Antibody Fv design against acetolactate synthase

The target is acetolactate synthase from Candidatus Cloacimonadota, possibly a single domain of the protein. The site is a helix and the strand beside it, with nonpolar side chains set among acidic and polar ones.

Target sequence: MVYKIVLVKIDQRSTEATKVQGILTKYGCNIRVRLGLHEVSNEFCANDGLLVLEVQGEQNILENMISELNALEYVQVRLIEM

Starting Fv: VH: QVQLVQSGAEVKKPGASVKVSCETSGYNLPLYKMSWVRQAPGHGLEWMGWIYAAKGKINYAQKLQGRVTMTTDTSTSTAYMELRSLRSDDTAVYYCARSYVVQNPLLYWGQGTLVTVSS VL: DIQMTQSPSSVSASVGDRVTITCRASQGISDYLAWFQHKPGKAPKLLIYAASRLQSGVPSRFSGSGSGTDFTLTISSLQPEDFATYYCQQASSDSYTFGQGTRLEIK

The predicted pose of the binder on its target:
Amino acid sequence: MVYKIVLVKIDQRSTEATKVQGILTKYGCNIRVRLGLHEVSNEFCANDGLLVLEVQGEQNILENMISELNALEYVQVRLIEM
Amino acid sequence: QVQLVQSGAEVKKPGASVKVSCETSGYNLPLYKMSWVRQAPGHGLEWMGWIYAAKGKINYAQKLQGRVTMTTDTSTSTAYMELRSLRSDDTAVYYCARSYVVQNPLLYWGQGTLVTVSS
Amino acid sequence: DIQMTQSPSSVSASVGDRVTITCRASQGISDYLAWFQHKPGKAPKLLIYAASRLQSGVPSRFSGSGSGTDFTLTISSLQPEDFATYYCQQASSDSYTFGQGTRLEIK
């Protein structure tokens, strides 16, 4: 069994959180597991972080999701197969 | 059903310029890197550069820096590669090729455009 | 730029033979390595990506291995349609590079 893991790194300079959420919603049927990792600060909520997504579906559909996310400013996306 | 359809063969004289088009369908052109690759007769594949319109980034092969321009027209879903100051050793088949997101291989290729540079 | 060196430059082999082609990077490229088959008059065809992943629709007699700097393409049982030139390509850096190619001739 091959796991497909999409890492979404969001830089603290990003203002694209709403667009990220919209893309995740658009591809919701392709996301089996979603984990959000971020640094917690006493003074304010972190606006950077790492999303870890276990994904499923056709190669071209997953590619479209990754490309939409990766096109966002200060957002970096990588697909890992293991 | 990603398709990349290139413009037709061209014959040019040394010193001229050529602009090859690559009309895309089945995906959103600016969201992917588009590479250009050429092969001269008797030689291997040579990567020329890529354009990533959504990020506003372009990277040209060092050998071609200053002679090549890559652009896109989002309204027509078309990528362009212009090569200036043509020389006889620029005679080649020119391909557009789009990357796949897993480790960036060139997955989808146009059919190729023969450019012949002769006096 | 990262230099990609293929070996051998050409190979002659018979149908049914096992053929191995190697590719060496001048610096580490992790698994950002692809293998292509190129036949005259056609666009290059992706065989292997991420060093070892078989592209959809490619026969299982093709396989890839390696990581870092040393990579191998193997054809386990050569078929007549496998006559072609084979290229490796790295995409670890912003400047992609191809190996010089390996011409495979069928005896």

All structures and binding effects described here are computed, and none is an experimental measurement. Residues are numbered sequentially along each chain, without an antibody numbering scheme. Each round makes replacements in the parent, the best design so far, and is compared with it.

Round 1 makes heavy V102L + light Y32F, and predicted affinity is lower. In the parent, heavy V102 in CDR-H3 rests against target L79, while light Y32 in CDR-L1 grazes target R78. The variant cannot be placed reliably, so the effects of the longer side chain and the missing hydroxyl are unclear.

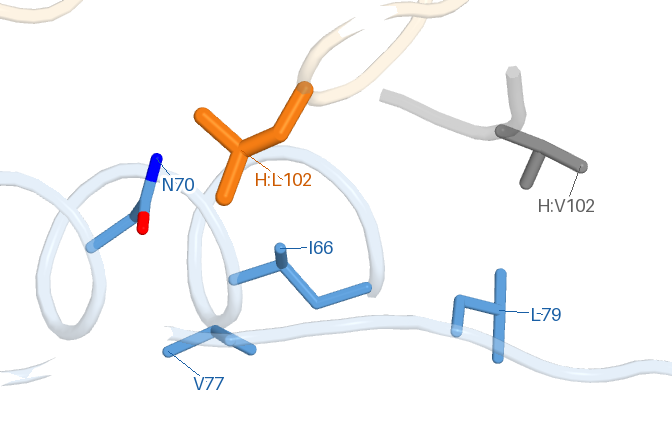
Heavy V102L, overlaid on the parent's pose, with the old side chain in gray, the new one in orange and target I66, N70, V77 and L79 in blue. The close-ups each come from a single predicted structure, whose polar contacts are dashed; the description keeps to bonds found in a majority of the models.

Round 2, heavy L31T + light Q55H, leaves the score about level. Heavy L31 in CDR-H1 lies against target S67 and E68, and light Q55 in CDR-L2 just reaches target Q59. Threonine is smaller and more polar than leucine, but the new contacts are uncertain. The parent stays.

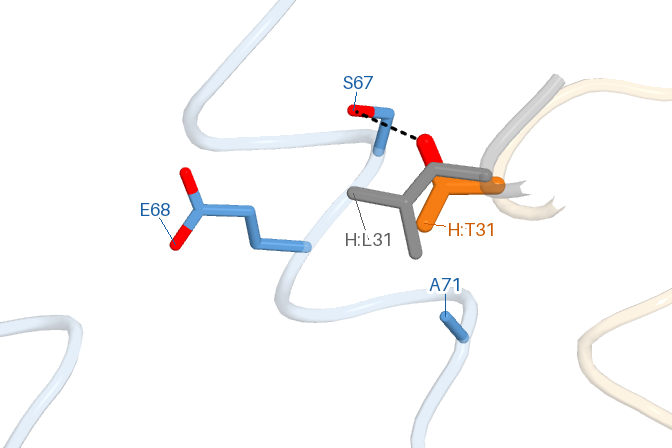
Heavy L31T beside target S67, E68 and A71.

With heavy R98A + light Q55N in round 3, the modelled interaction gets weaker. Heavy R98 in CDR-H3 forms a salt bridge with target E63, which alanine cannot make. That is a plausible cause, although the variant has no dependable pose.

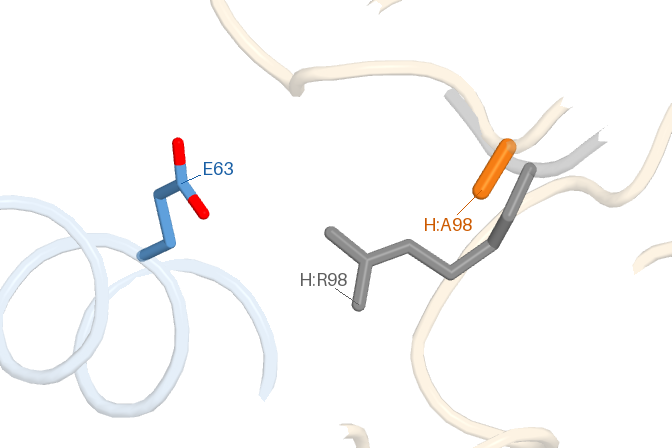
Heavy R98A near target E63.

Round 4, heavy Y32R + K55M, is inferior by the score. Heavy Y32 in CDR-H1 hydrogen-bonds to target N64 and S67, and heavy K55 in CDR-H2 to the backbone of target N70, L72 and V75. Methionine has no side-chain donor for backbone carbonyls, which may matter, but the new geometry is unresolved.

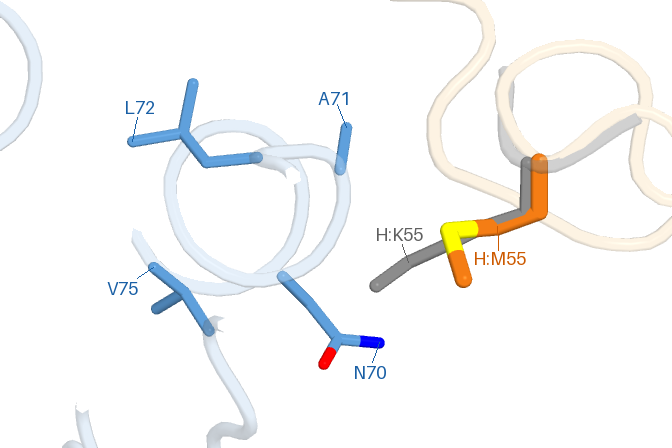
Heavy K55M, overlaid on the parent's pose, with target N70, A71, L72 and V75.

Round 5 tries heavy Y52W + Y100R and gives lower predicted affinity. Heavy Y52 in CDR-H2 hydrogen-bonds to target N70, and heavy Y100 in CDR-H3 leans on target Q59 and E63. Both phenol groups are gone, and no trustworthy pose shows what their successors do.

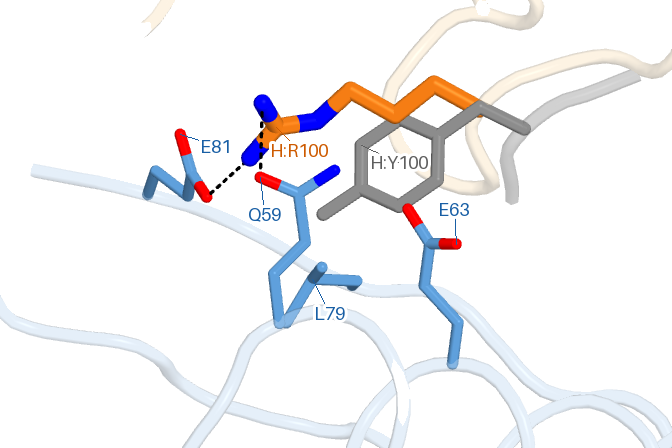
Heavy Y100R with target Q59, E63, L79 and E81.

In round 6, heavy Y32F + V101L + N104Y makes the modelled interaction stronger. Heavy F32 still packs against target E63 and S67, without the tyrosine's hydrogen bonds. Heavy L101 keeps target I66 and trades its contacts with target E63 for L79, which heavy V102 releases. Further along CDR-H3, heavy N104 has no stable partner, whereas Y104 lies on target L79 and hydrogen-bonds to its backbone. This new hold on the strand may outweigh the lost bonds, though no replacement is isolated. All three carry forward.

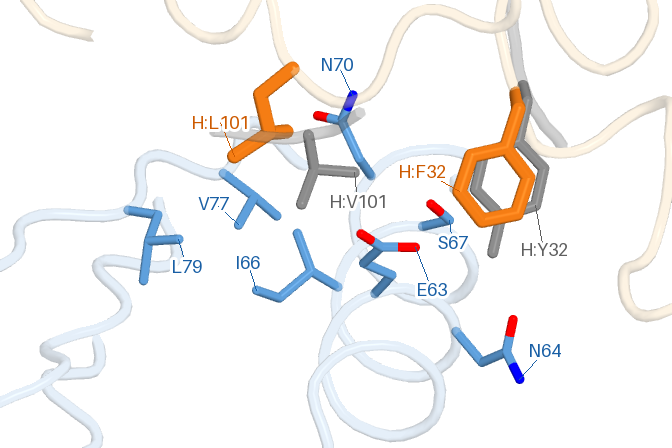
Heavy Y32F + V101L with target E63, N64, I66, S67 and L79.

Round 7, heavy S99F + Y100S + L101V, leaves predicted affinity about the same. Heavy position 99 in CDR-H3 has no lasting contact either way, and heavy S100 only skims target E63, where the tyrosine packs. Heavy V101 meets target E63 and I66, and heavy V102 regains target L79, perhaps in compensation. The parent is kept.

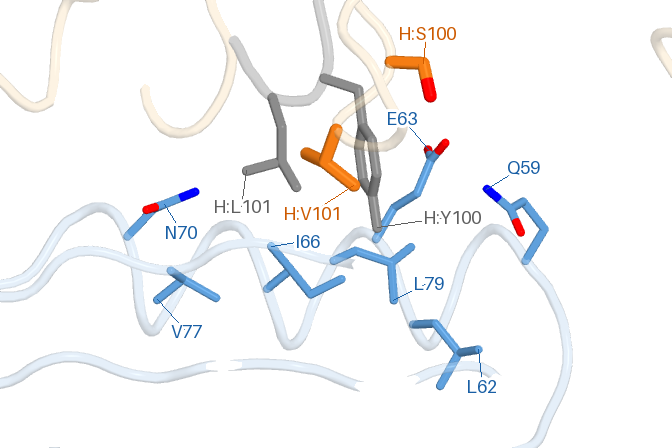
Heavy Y100S + L101V with target Q59, E63, I66 and L79.

Heavy Y100F + L107I, in round 8, roughly ties with the parent and is not adopted. The ring at heavy 100 shifts from target E63 to Q59, and heavy 107 in CDR-H3 loses a faint contact with target E63. The tyrosine hydroxyl seems dispensable in this setting.

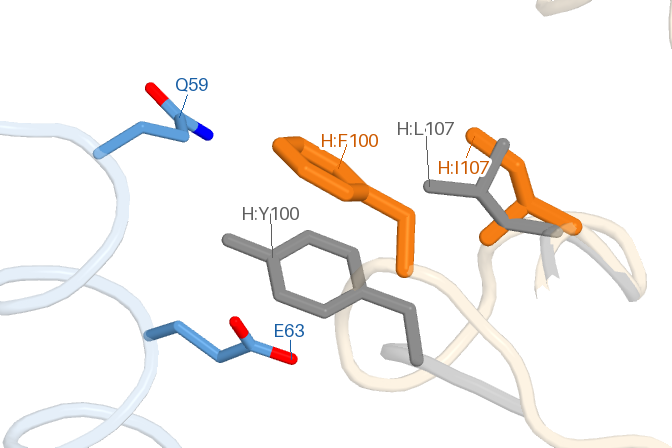
Heavy Y100F + L107I near target Q59 and E63, with the parent overlaid on the new pose.

Round 9 makes heavy K33Y + L107A, and predicted affinity is much higher. In CDR-H1, heavy K33 has no stable contact and Y33 just reaches target N70, while heavy A107 gives up the leucine's marginal contact with target E63. Elsewhere, heavy Y52 gains a hydrogen bond to the backbone of target A71, heavy A54 packs against that residue, and heavy Y100 reaches target I66, although heavy L101 leaves target L79. The replaced residues' own contacts hardly explain so large a gain, which may come from how the loops settle. This variant becomes the parent.

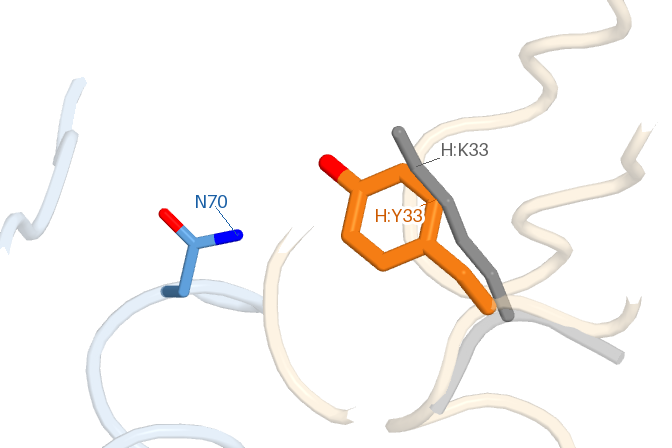
Heavy K33Y beside target N70.

In round 10, heavy Y100S + Q103T weakens the modelled interaction. Heavy Y100 now spans target E63, I66 and L79, and serine keeps only the first. Heavy 103 in CDR-H3 has no stable partner before or after. Lost nonpolar packing probably outweighs a new contact between light Y32 and target R78.

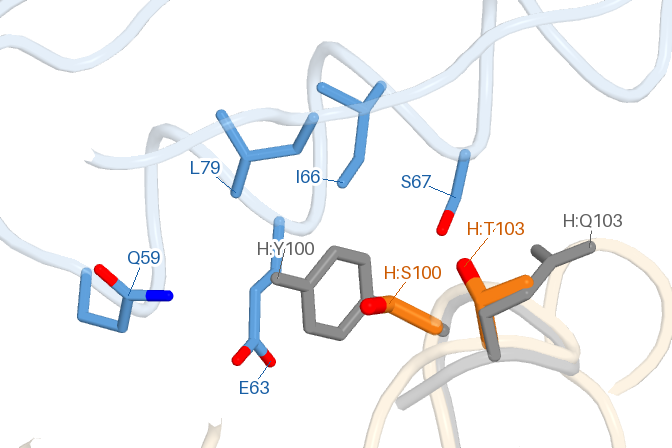
Heavy Y100S + Q103T with target E63, I66 and L79.

Round 11, heavy L31I + S99F, is superior by the score. Heavy L31 packs only against target E68 in this parent, while the beta-branched I31 covers target S67, E68 and A71, suggesting a closer fit to the helix. Heavy F99 finds no lasting partner. Heavy Q103 gains a hydrogen bond to target R78 as heavy L101 and light Y32 let go of it, and light Y49 loses its packing against target E81. Both replacements are kept, with their shares of the gain unknown.

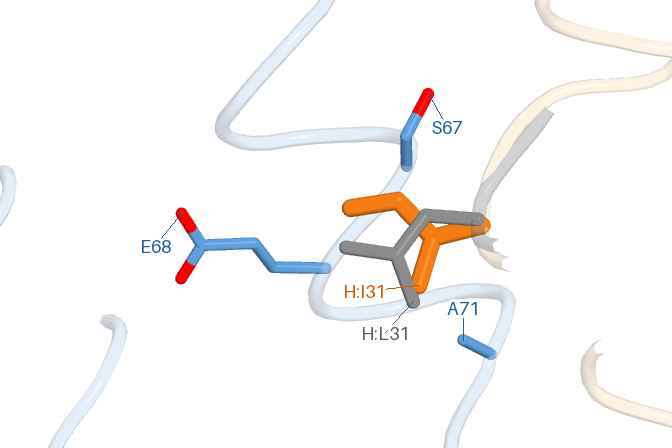
Heavy L31I with target S67, E68 and A71.

For heavy Y100S + light S92Y in round 12, predicted affinity is lower. Heavy S100 retains target E63 and I66 but not L79, whose backbone also loses its bond to heavy Y104. Light 92 in CDR-L3 makes no steady contact in either form. New packing elsewhere apparently fails to offset the looser hold on the strand.

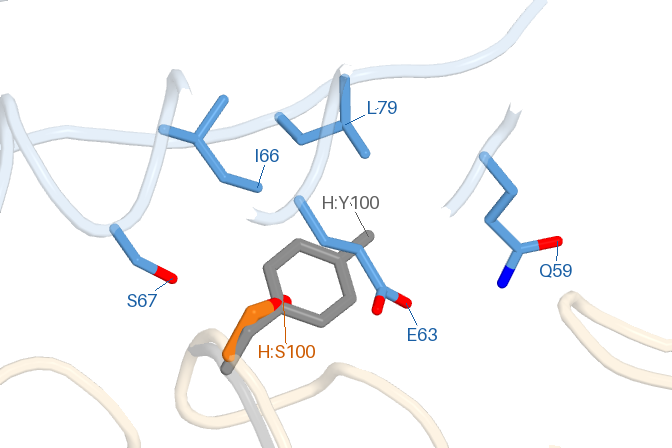
Heavy Y100S near target E63, I66 and L79.

Round 13 combines heavy L29I + heavy I58T + light Y96W, and the modelled interaction gets much weaker. These positions, in CDR-H1, CDR-H2 and CDR-L3 respectively, have no stable target contact before or after. Yet heavy L101 loses target N70, and heavy Q103 its bond to target R78. Direct contacts explain little here, and disturbed support for the loops is one possibility.

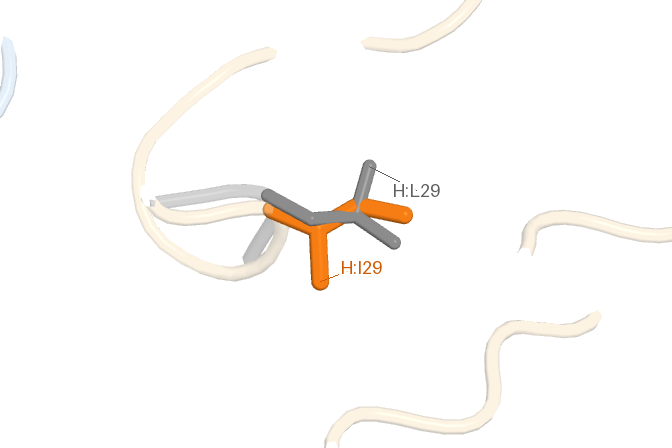
Heavy L29I, with no target residue close enough to draw.

Round 14, heavy Y52L + Y100S, scores as inferior. Heavy Y52 hydrogen-bonds to target N70 and to the backbone of target N70 and A71, whereas the nonpolar leucine merely brushes N70. Neighbouring heavy A54 and K55 also lose contacts, and heavy S100 gives up target I66 and L79. Either replacement could contribute.

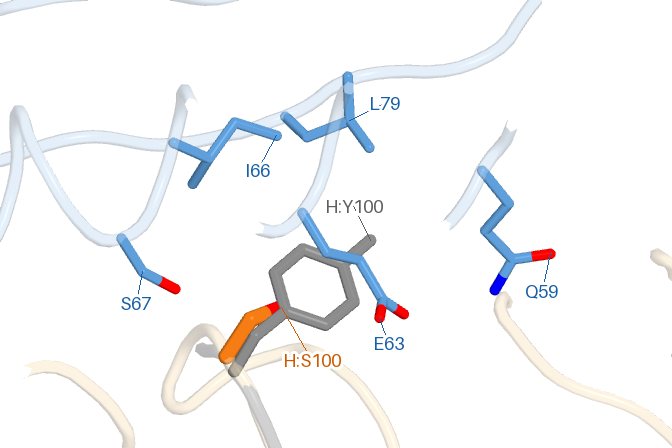
Heavy Y100S beside target E63, I66 and L79.

Round 15 brings heavy Y100R + heavy Y104I + light Y49L, with far lower predicted affinity. Heavy R100 forms a salt bridge with target E63 but leaves target I66 and L79. Heavy I104 loses both the packing and the backbone bond at target L79, and light 49, in the framework, its slight touch on target E81. An added charge pair seems a poor exchange for these aromatic contacts.

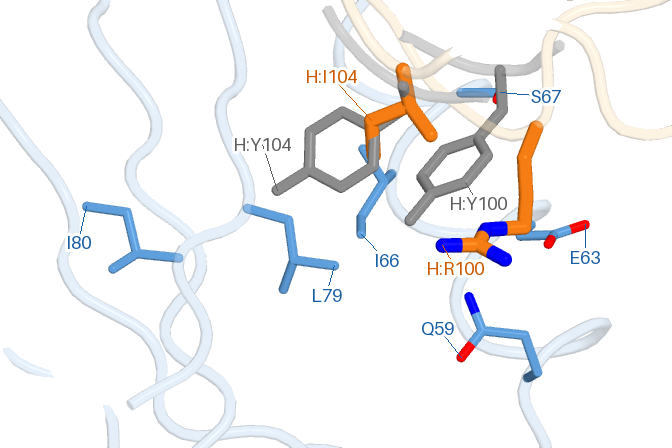
Heavy Y100R + Y104I with target E63, I66, L79 and I80.

With heavy Y52I + L101H + Y104F in round 16, the modelled interaction is far weaker. Heavy I52 loses the hydrogen bonds to target N70 and A71. Heavy H101 only grazes target N70, where leucine packs against both it and I66. Heavy F104 stays on target L79 but lacks the hydroxyl to bond with its backbone. These costs cannot be separated.

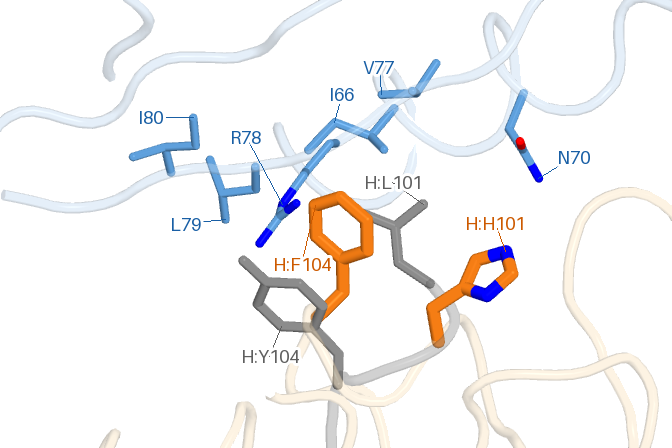
Heavy L101H + Y104F with target I66, N70, R78 and L79.

Round 17 pairs heavy Y100S + light A91S and is inferior by the score. Light 91 in CDR-L3 has no stable contact as either residue. Heavy S100 again loses target I66 and L79, the likelier cause, and the bond from heavy Y33 to target N70 also goes.

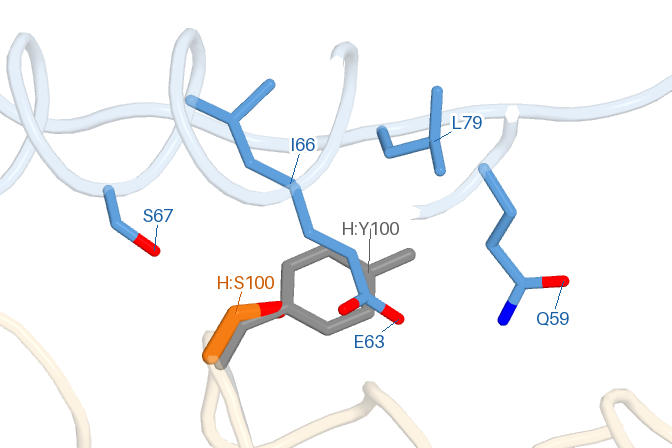
Heavy Y100S with target Q59, E63, I66 and L79.

Round 18 applies heavy Y100S + Q103T to the current parent, and predicted affinity is lower. Heavy S100 only skims target E63 and S67, and the shorter heavy T103 drops the glutamine's hydrogen bond to target R78. Heavy Y33 and Y104 lose hydrogen bonds too, suggesting a wider loosening.

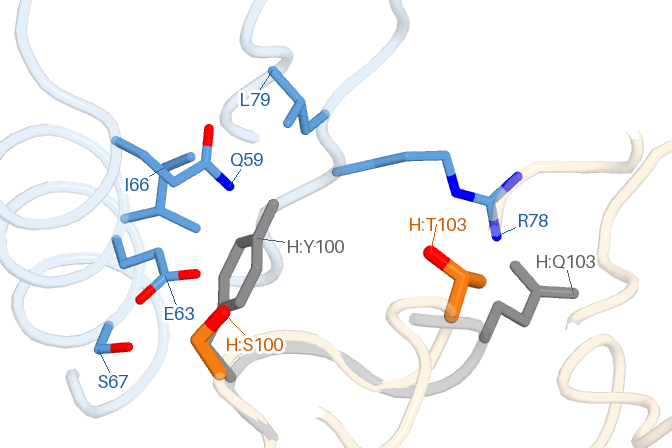
Heavy Y100S + Q103T with target E63, I66, S67, R78 and L79.

The best design overall comes from round 11. It carries heavy L31I + Y32F + K33Y + S99F + V101L + N104Y + L107A with an unchanged light chain. It is far superior to the start by the score, and its interface is predicted with moderate confidence.

Final Fv: VH: QVQLVQSGAEVKKPGASVKVSCETSGYNLPIFYMSWVRQAPGHGLEWMGWIYAAKGKINYAQKLQGRVTMTTDTSTSTAYMELRSLRSDDTAVYYCARFYLVQYPLAYWGQGTLVTVSS VL: DIQMTQSPSSVSASVGDRVTITCRASQGISDYLAWFQHKPGKAPKLLIYAASRLQSGVPSRFSGSGSGTDFTLTISSLQPEDFATYYCQQASSDSYTFGQGTRLEIK

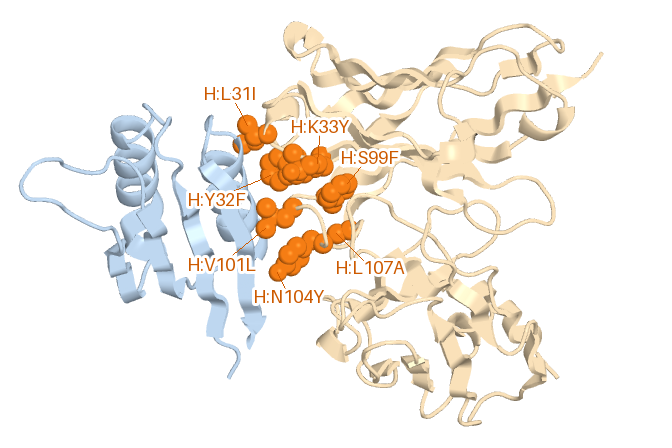
The final complex, with the target in pale blue, the binder in pale orange and side chains that differ from the start as orange spheres.

Against this target, the predictions favor aromatic and aliphatic side chains across the helix and strand. Heavy I31 and F32 lie along the helix, heavy L101 covers target I66 and N70, and the ring of heavy Y100 spans target E63, I66 and L79. Around them, the model favors hydrogen-bond donors: heavy Y33, Y52 and K55 at the end of the helix near target N70, heavy Q103 at target R78, and heavy Y104 at the backbone of target L79. Positive charges at heavy R98 and light R53 pair with target E63 and E81. A small residue at heavy 107, together with Y33, accompanies the largest gain.

The predictions argue against arginine at heavy 100, and against serine there once the ring reaches target I66 and L79. They also disfavor variants that replace heavy Y52, K55, R98 or Y104, and show that changes outside the direct contacts can be costly. Because every round combines replacements, these preferences for single positions remain inferences.